# Fitting a minibinder to an SRPBCC family protein

A phenylalanine at the start of a target helix was the landmark of this site, a greasy ring amid other aromatic and aliphatic side chains. The target was an SRPBCC family protein from the DPANN group, possibly a single domain of it.

Target sequence: MSEKDFVANNIKVRQVSIFDMGDLYKTMFRWFSQHNYDFQEKQYMEQTTQGGKHLEIGWETNRKISDYIKFHIDIKFLIVGLDSVEIEINNMKKKTNKGDVDMRFTAWLELDYEGKWEGNAFIKFLKEAYNKFIIKSRIEDYEAELHEELYEFIGEIKSYLNLYKFQGLEAQT

The 78-residue starting minibinder: NEEEEEEEEKEFEEFTKKLLKRLKELIEKKGAKSFNELSEEDKEEIVRELAEEQAPDGSKEDIDEAAELFKKAFKELN

Co-folded model of the target and the binder:
Amino acid sequence: MSEKDFVANNIKVRQVSIFDMGDLYKTMFRWFSQHNYDFQEKQYMEQTTQGGKHLEIGWETNRKISDYIKFHIDIKFLIVGLDSVEIEINNMKKKTNKGDVDMRFTAWLELDYEGKWEGNAFIKFLKEAYNKFIIKSRIEDYEAELHEELYEFIGEIKSYLNLYKFQGLEAQT
Amino acid sequence: NEEEEEEEEKEFEEFTKKLLKRLKELIEKKGAKSFNELSEEDKEEIVRELAEEQAPDGSKEDIDEAAELFKKAFKELN
Repeated sequence: MSEKDFVANNIKVRQVSIFDMGDLYKTMFRWFSQHNYDFQEKQYMEQTTQGGKHLEIGWETNRKISDYIKFHIDIKFLIVGLDSVEIEINNMKKKTNKGDVDMRFTAWLELDYEGKWEGNAFIKFLKEAYNKFIIKSRIEDYEAELHEELYEFIGEIKSYLNLYKFQGLEAQT
Repeated sequence: NEEEEEEEEKEFEEFTKKLLKRLKELIEKKGAKSFNELSEEDKEEIVRELAEEQAPDGSKEDIDEAAELFKKAFKELN
């Protein structure tokens, strides 16, 4: 029976931005690949409304840290009013997107993720006690590591979203 | 990180060895031959003592939970 140890729950990043939606998606996917996370898109819904496109995207990612512990980062995207816009960079017109981006991040440790000690109940229970209570400082180190990785990822995404914001302001003024 | 996994496995094996040695000593002090021969009161006393020895900085809740897991594990030794 696996257990969940949350280090971040439903952390919100919301920003109205000019961004290339395809490029944002690829940048985020590349980050997880480079950090050895397995990636699954569990939800994708696109709906056209009066105010533009509405996107709902759900990602579930995980990475094995040891034979007992996995890192998980789950992301919910809600993009409202996604629309095509044209901007000017160095006197060249470029088509991109604008929209209201709401991202929600949840990061957690999964303990005993395989249940591979099911056939040896002694080792199963003993290893659970060992990992959860005997080497607690090591678990706390893993919690801190996952928290740092999550905020590194969030920082990358915020930087990406702000890049077009600054370029748009400078080009118009 | 295969090197980190090997070191963690060795640490767990050494912990297990030391824990079972202590368990045997405590069972013998109660005049028994195995954990499962003990009364429930003696079982609870032994697993709590072991939990406190192994996690001296643990909260009361942590010690209670570790002791319960030890009891479940030791019952499987028959």

That landmark was the target's Phe122, and the binder approached its helix mainly with helices 1 and 3. Each variant was made from the best design so far, the incumbent, and compared with it. All structures and binding changes here were computed, and none was observed in an experiment.

## 1. Leucine 20 to isoleucine

For leucine 20 to isoleucine, predicted binding was steady. Both side chains rested against the target's Phe122 from helix 1, so this greasy contact apparently tolerated either branching pattern. The starting design remained the incumbent.

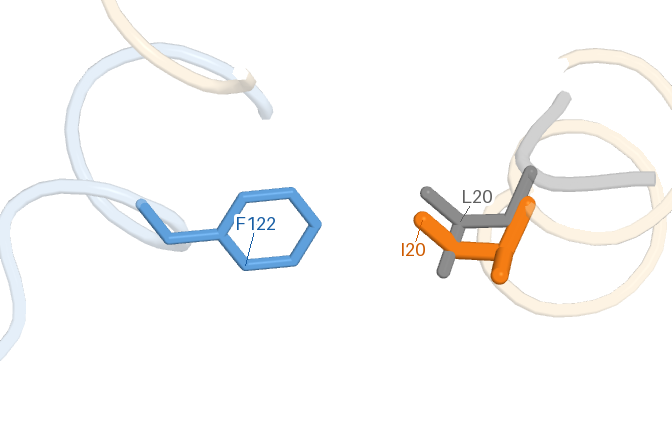
Leucine 20 to isoleucine beside target Phe122, with the old side chain gray, the new one orange and target residues blue. These views use one predicted model apiece and draw its polar contacts as dashes; the description keeps to bonds found in a majority of the models.

## 2. Phenylalanine 15 to isoleucine, leucine 69 to glycine

This variant looked like a worse binder than the incumbent in the prediction. Phe15 in helix 1 had covered the target's Leu126, Tyr130 and Ile134, while Leu69 in helix 3 had met its Glu128, Ala129 and Phe133. No reliable pose emerged. Both changes removed hydrophobic surface, and either could have been responsible.

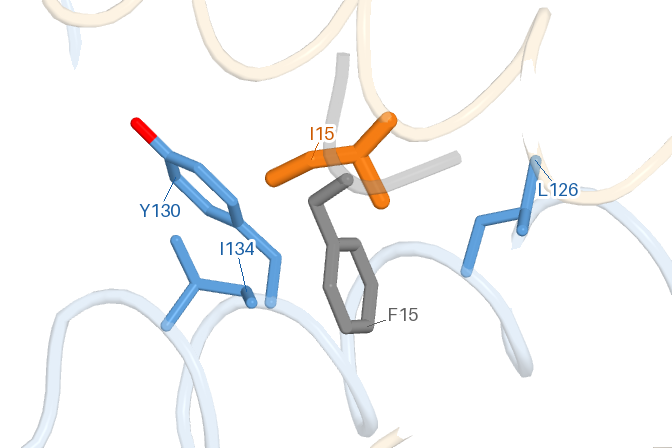
Phenylalanine 15 to isoleucine, with target Leu126, Tyr130 and Ile134.

## 3. Glutamate 8 to glutamine

The binder was modified through glutamate 8 to glutamine, and its computed affinity held steady. Glu8 in helix 1 had hydrogen-bonded to the target's Tyr142, whereas the neutral amide only grazed Tyr142 and Arg138. That bond seemed to contribute little in this design.

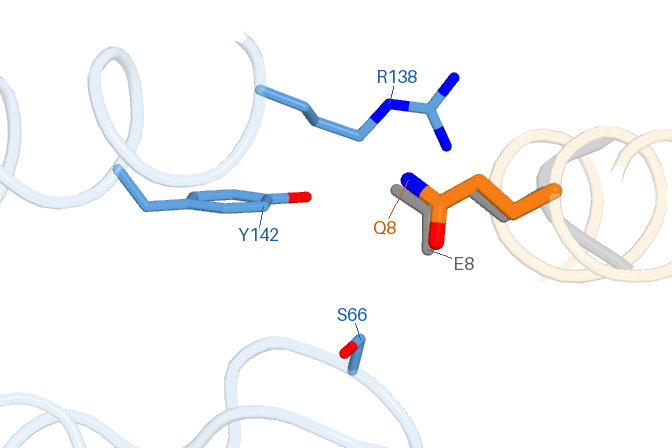
Glutamate 8 to glutamine, with target Ser66, Arg138 and Tyr142.

## 4. Phenylalanine 12 to tyrosine, phenylalanine 70 to aspartate

Together, these changes weakened predicted affinity. Phe12 in helix 1 had nestled among the target's Ile123, Leu126, Lys127 and Tyr130, and Phe70 in helix 3 against its Leu126 and Ala129. The variant could not be placed with confidence. Burying an aspartate is usually costly, but the added hydroxyl at position 12 may also have mattered.

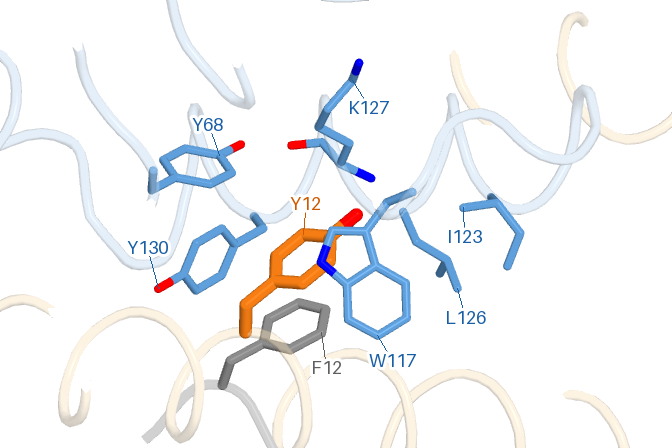
Phenylalanine 12 to tyrosine, with target residues including Leu126 and Tyr130.

## 5. Alanine 73 to leucine

Once alanine 73 became leucine, the modelled interaction weakened. The alanine's methyl group in helix 3 had fitted against the target's Phe122, Phe125 and Leu126. With leucine the pose was uncertain, probably because the space was too tight for a larger side chain, however greasy.

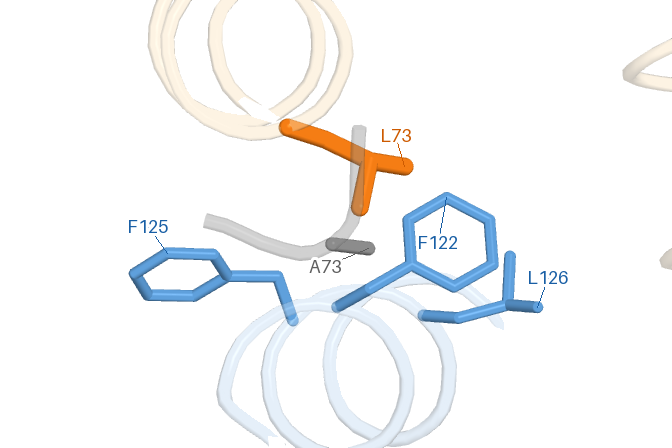
Alanine 73 to leucine, with target Phe122, Phe125 and Leu126.

## 6. Glutamate 76 to glutamine

For glutamate 76 to glutamine, computed binding stayed level. Both residues, at the end of helix 3, lay against the target's Ala121 and Phe122, suggesting that this contact did not depend on charge.

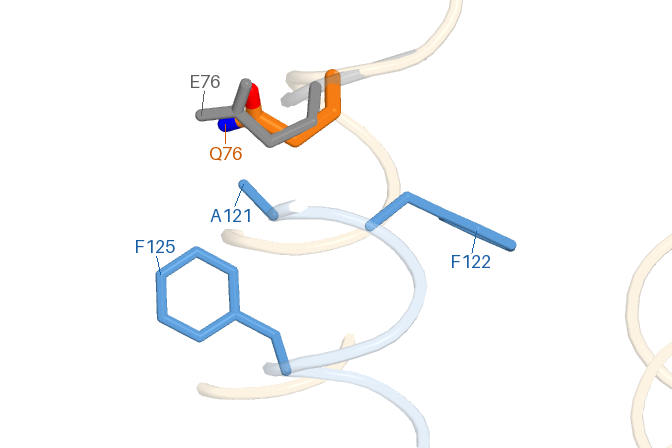
Glutamate 76 to glutamine, with target Ala121, Phe122 and Phe125.

## 7. Leucine 19 to phenylalanine, phenylalanine 70 to valine

This pair of changes was predicted to make a poorer binder than the incumbent. Leu19 in helix 1 and Phe70 had both touched the target's Leu126, and the variant found no dependable arrangement. Crowding at position 19, a cavity at position 70, or both could explain the loss.

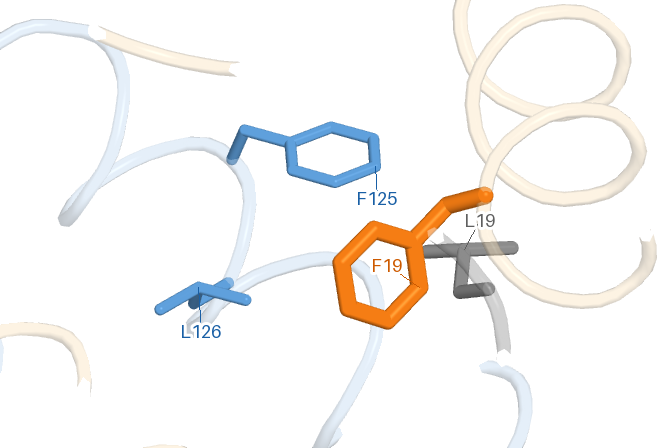
Leucine 19 to phenylalanine, with target Phe125 and Leu126.

## 8. Phenylalanine 12 to isoleucine, valine 47 to leucine

With these two changes, the binder's expected affinity fell. Phe12 had been embedded in the interface, while Val47 in helix 2 had made no lasting target contact. The new pose was unresolved, and this variant alone could not apportion the blame.

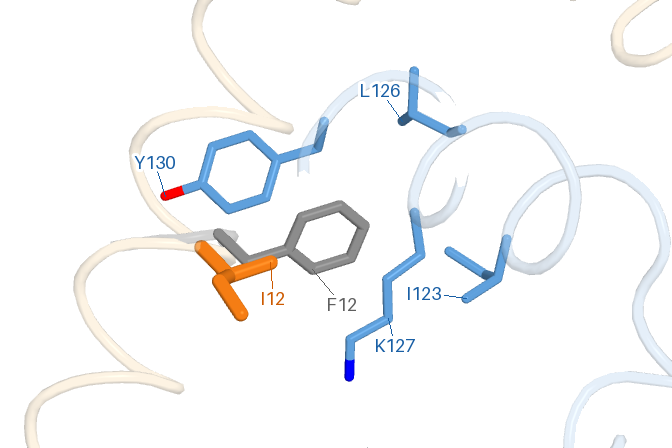
Phenylalanine 12 to isoleucine, with the variant laid onto the earlier design's pose beside target Ile123, Leu126, Lys127 and Tyr130.

## 9. Phenylalanine 12 to isoleucine

On its own, this change left predicted affinity about as it was. Ile12 kept the target's Tyr130 but exchanged Ile123, Leu126 and Lys127 for Tyr68 and Trp117. The binder's Glu5 also left the target's Ser66, and its Glu8 lost the bond to Tyr142.

The new hydrophobic partners may have compensated. The previous loss therefore pointed to Leu47, alone or combined with Ile12, perhaps through disturbed packing within the binder. The incumbent stayed.

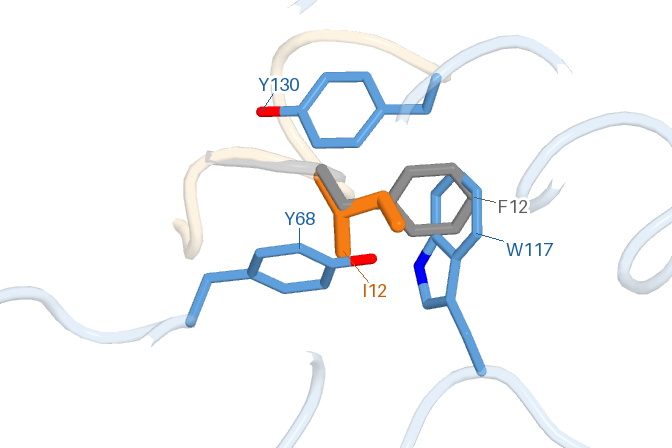
Phenylalanine 12 to isoleucine, with the old binder laid onto the new pose beside target Tyr68, Trp117 and Tyr130.

## 10. Glutamate 11 to leucine

Once glutamate 11 became leucine, the computed interaction persisted essentially unaltered. A salt bridge from helix 1 to the target's Arg138 gave way to a glancing contact with Tyr130, while the binder's Glu8 settled against the target's Tyr142. The bridge was apparently dispensable, or the new packing offset it.

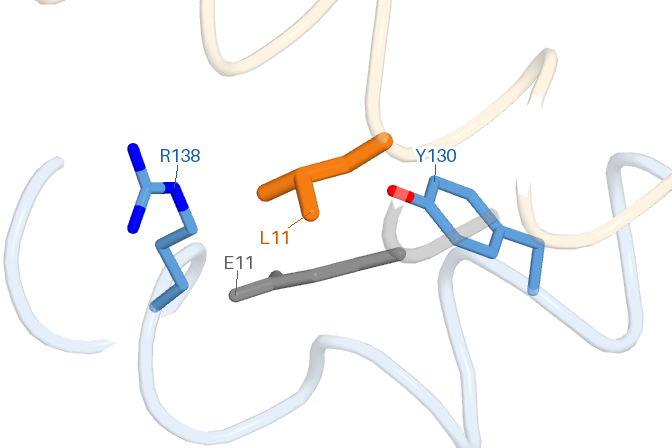
Glutamate 11 to leucine, with target Tyr130 and Arg138.

## 11. Phenylalanine 74 to leucine, glutamate 76 to serine

For this pair in helix 3, modelled binding was steady. Leu74 only brushed the target's Phe122, against which Phe74 had packed. Ser76 kept the target's Ala121 and traded packing on Phe122 for a hydrogen bond to its backbone. Gains and losses may have cancelled.

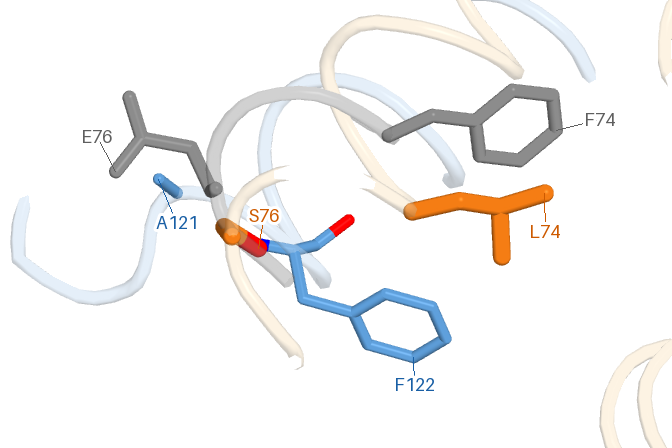
Phenylalanine 74 to leucine and glutamate 76 to serine, with target Ala121 and Phe122.

## 12. Leucine 69 to valine

The valine variant looked worse than the incumbent in predicted binding. Leu69 had reached the target's Glu128, Ala129 and Phe133, but Val69 yielded no trustworthy pose. Valine, like the glycine tried earlier, is shorter and less suited to a helix, so lost reach or helix stability was a plausible cause.

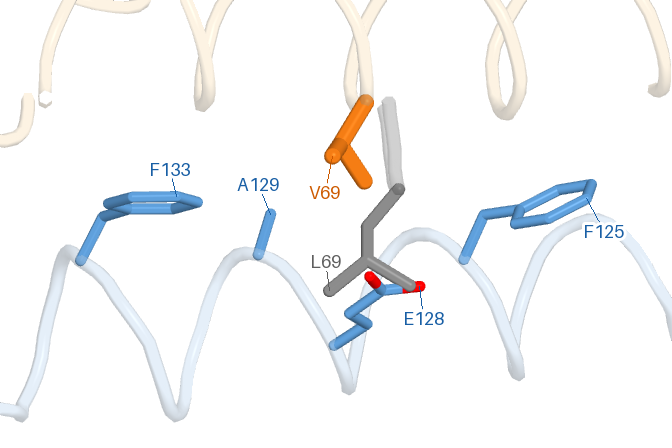
Leucine 69 to valine, with target Phe125, Glu128, Ala129 and Phe133.

## 13. Phenylalanine 12 to arginine

When phenylalanine 12 was replaced by arginine, computed affinity fell, and the binder's placement became doubtful. A positive charge probably suited neither the greasy surroundings of the old ring nor the target's nearby Lys127. The earlier isoleucine had at least remained nonpolar.

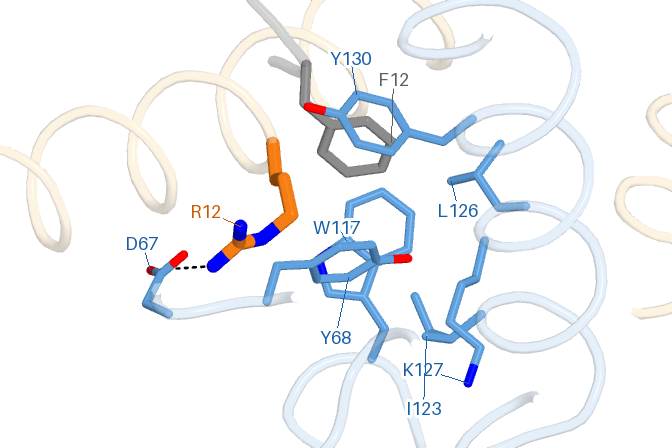
Phenylalanine 12 to arginine, with target residues including Leu126, Lys127 and Tyr130.

## 14. Glutamate 6 to glycine

This change improved predicted affinity. Glu6, in the binder's opening loop, had no stable target contact, and Gly6 merely skimmed the target's Asp67. Nearby, however, the binder's Glu8 gained packing on the target's Ser66 and Tyr142 and a backbone hydrogen bond to Asp67, while Glu5 left Ser66.

Less negative charge and a more flexible backbone may have let this acidic stretch settle beside Asp67. The variant became the incumbent, and Gly6 was carried forward.

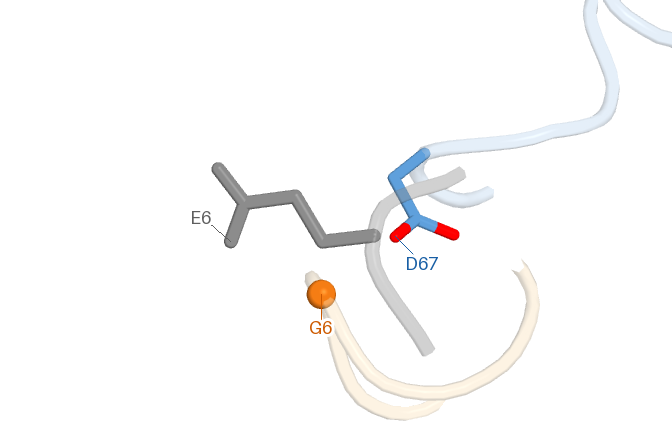
Glutamate 6 to glycine, with the old binder laid onto the new pose beside target Asp67.

## 15. Glutamate 7 to aspartate, glutamate 9 to glycine

Once these changes were introduced, the modelled interaction strengthened greatly. In the loop, Asp7 lightly touched the target's Ser66 and Asp67, where Glu7 had grazed only Asp67. Glu9 in helix 1 had packed on the target's Lys116 and Trp117 and formed a salt bridge with Lys116, but it also sat near the like charges of Asp67 and Glu114. Gly9 retained only the backbone hydrogen bond to Asp67.

Elsewhere, the binder's Lys10 gained a backbone bond to the target's Asp67, and its Glu8 gained one to Tyr130 plus packing on Ile135. Packing was lost between binder Glu8 and target Ser66, Thr16 and Phe122, and Ala73 and Phe125. Relieved repulsion may have allowed a closer backbone fit, though neither change was tested alone. Both entered the new incumbent.

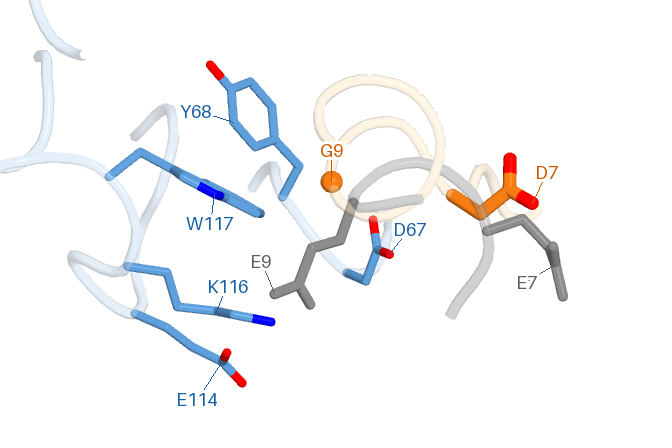
Glutamate 7 to aspartate and glutamate 9 to glycine, with target Asp67, Tyr68, Glu114, Lys116 and Trp117.

## 16. Phenylalanine 12 to isoleucine

For this change in the new incumbent, predicted binding was lower. Ile12 kept the packing on the target's Trp117, Lys127 and Tyr130 and the backbone bond to Tyr130, but lost Ile123 and Leu126. The binder's Ala73 regained the target's Phe125.

The same change had been neutral in the starting design. Here Phe12 already reached Trp117, so isoleucine seemingly gave up contacts without finding replacements. Phe12 was retained.

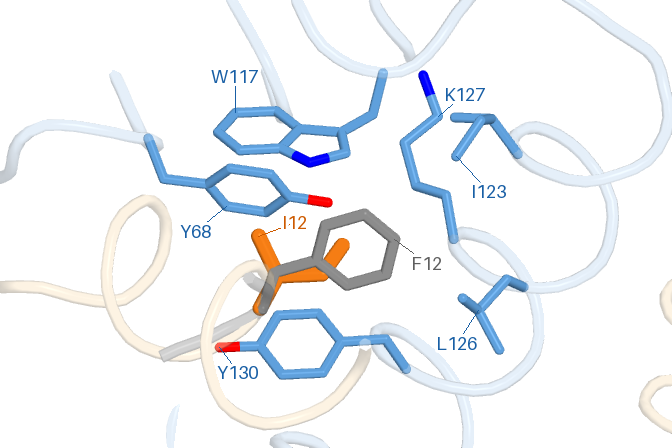
Phenylalanine 12 to isoleucine, with target residues including Trp117, Ile123, Leu126 and Tyr130.

## What this target wanted

The best design was variant 15, carrying Gly6, Asp7 and Gly9. It had a confidently modelled interface and far better predicted binding than the start.

Final sequence: NEEEEGDEGKEFEEFTKKLLKRLKELIEKKGAKSFNELSEEDKEEIVRELAEEQAPDGSKEDIDEAAELFKKAFKELN

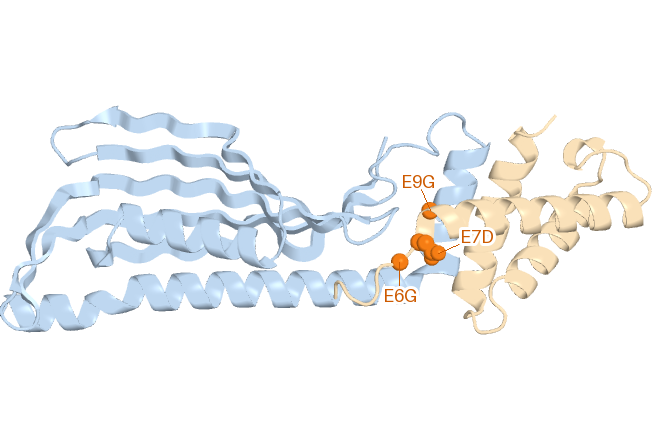
The final complex, with the target pale blue, the binder pale orange and side chains that differ from the start as orange spheres.

The predictions favored a fitted hydrophobic face against the target helix running from Phe122 to Ile134. On the binder, that meant phenylalanine at 12, leucine's length at 69 and a small alanine at 73. Phe15, Leu19 and Phe70 belonged to this face too, although they were changed only in pairs. Positions 11, 20, 74 and 76 tolerated the alternatives tried.

Beside the target's Asp67, the predictions favored fewer acidic side chains, with glycine at binder position 6 and the pairing of Asp7 with Gly9. In that arrangement, binder residues 8 to 10 made backbone bonds to Asp67, and Glu8 reached the target's Arg138 and Tyr142. The predictions argued against charge in the greasy core, bulk at 73, shortening at 69, and crowding negative charge against the target's acidic loop.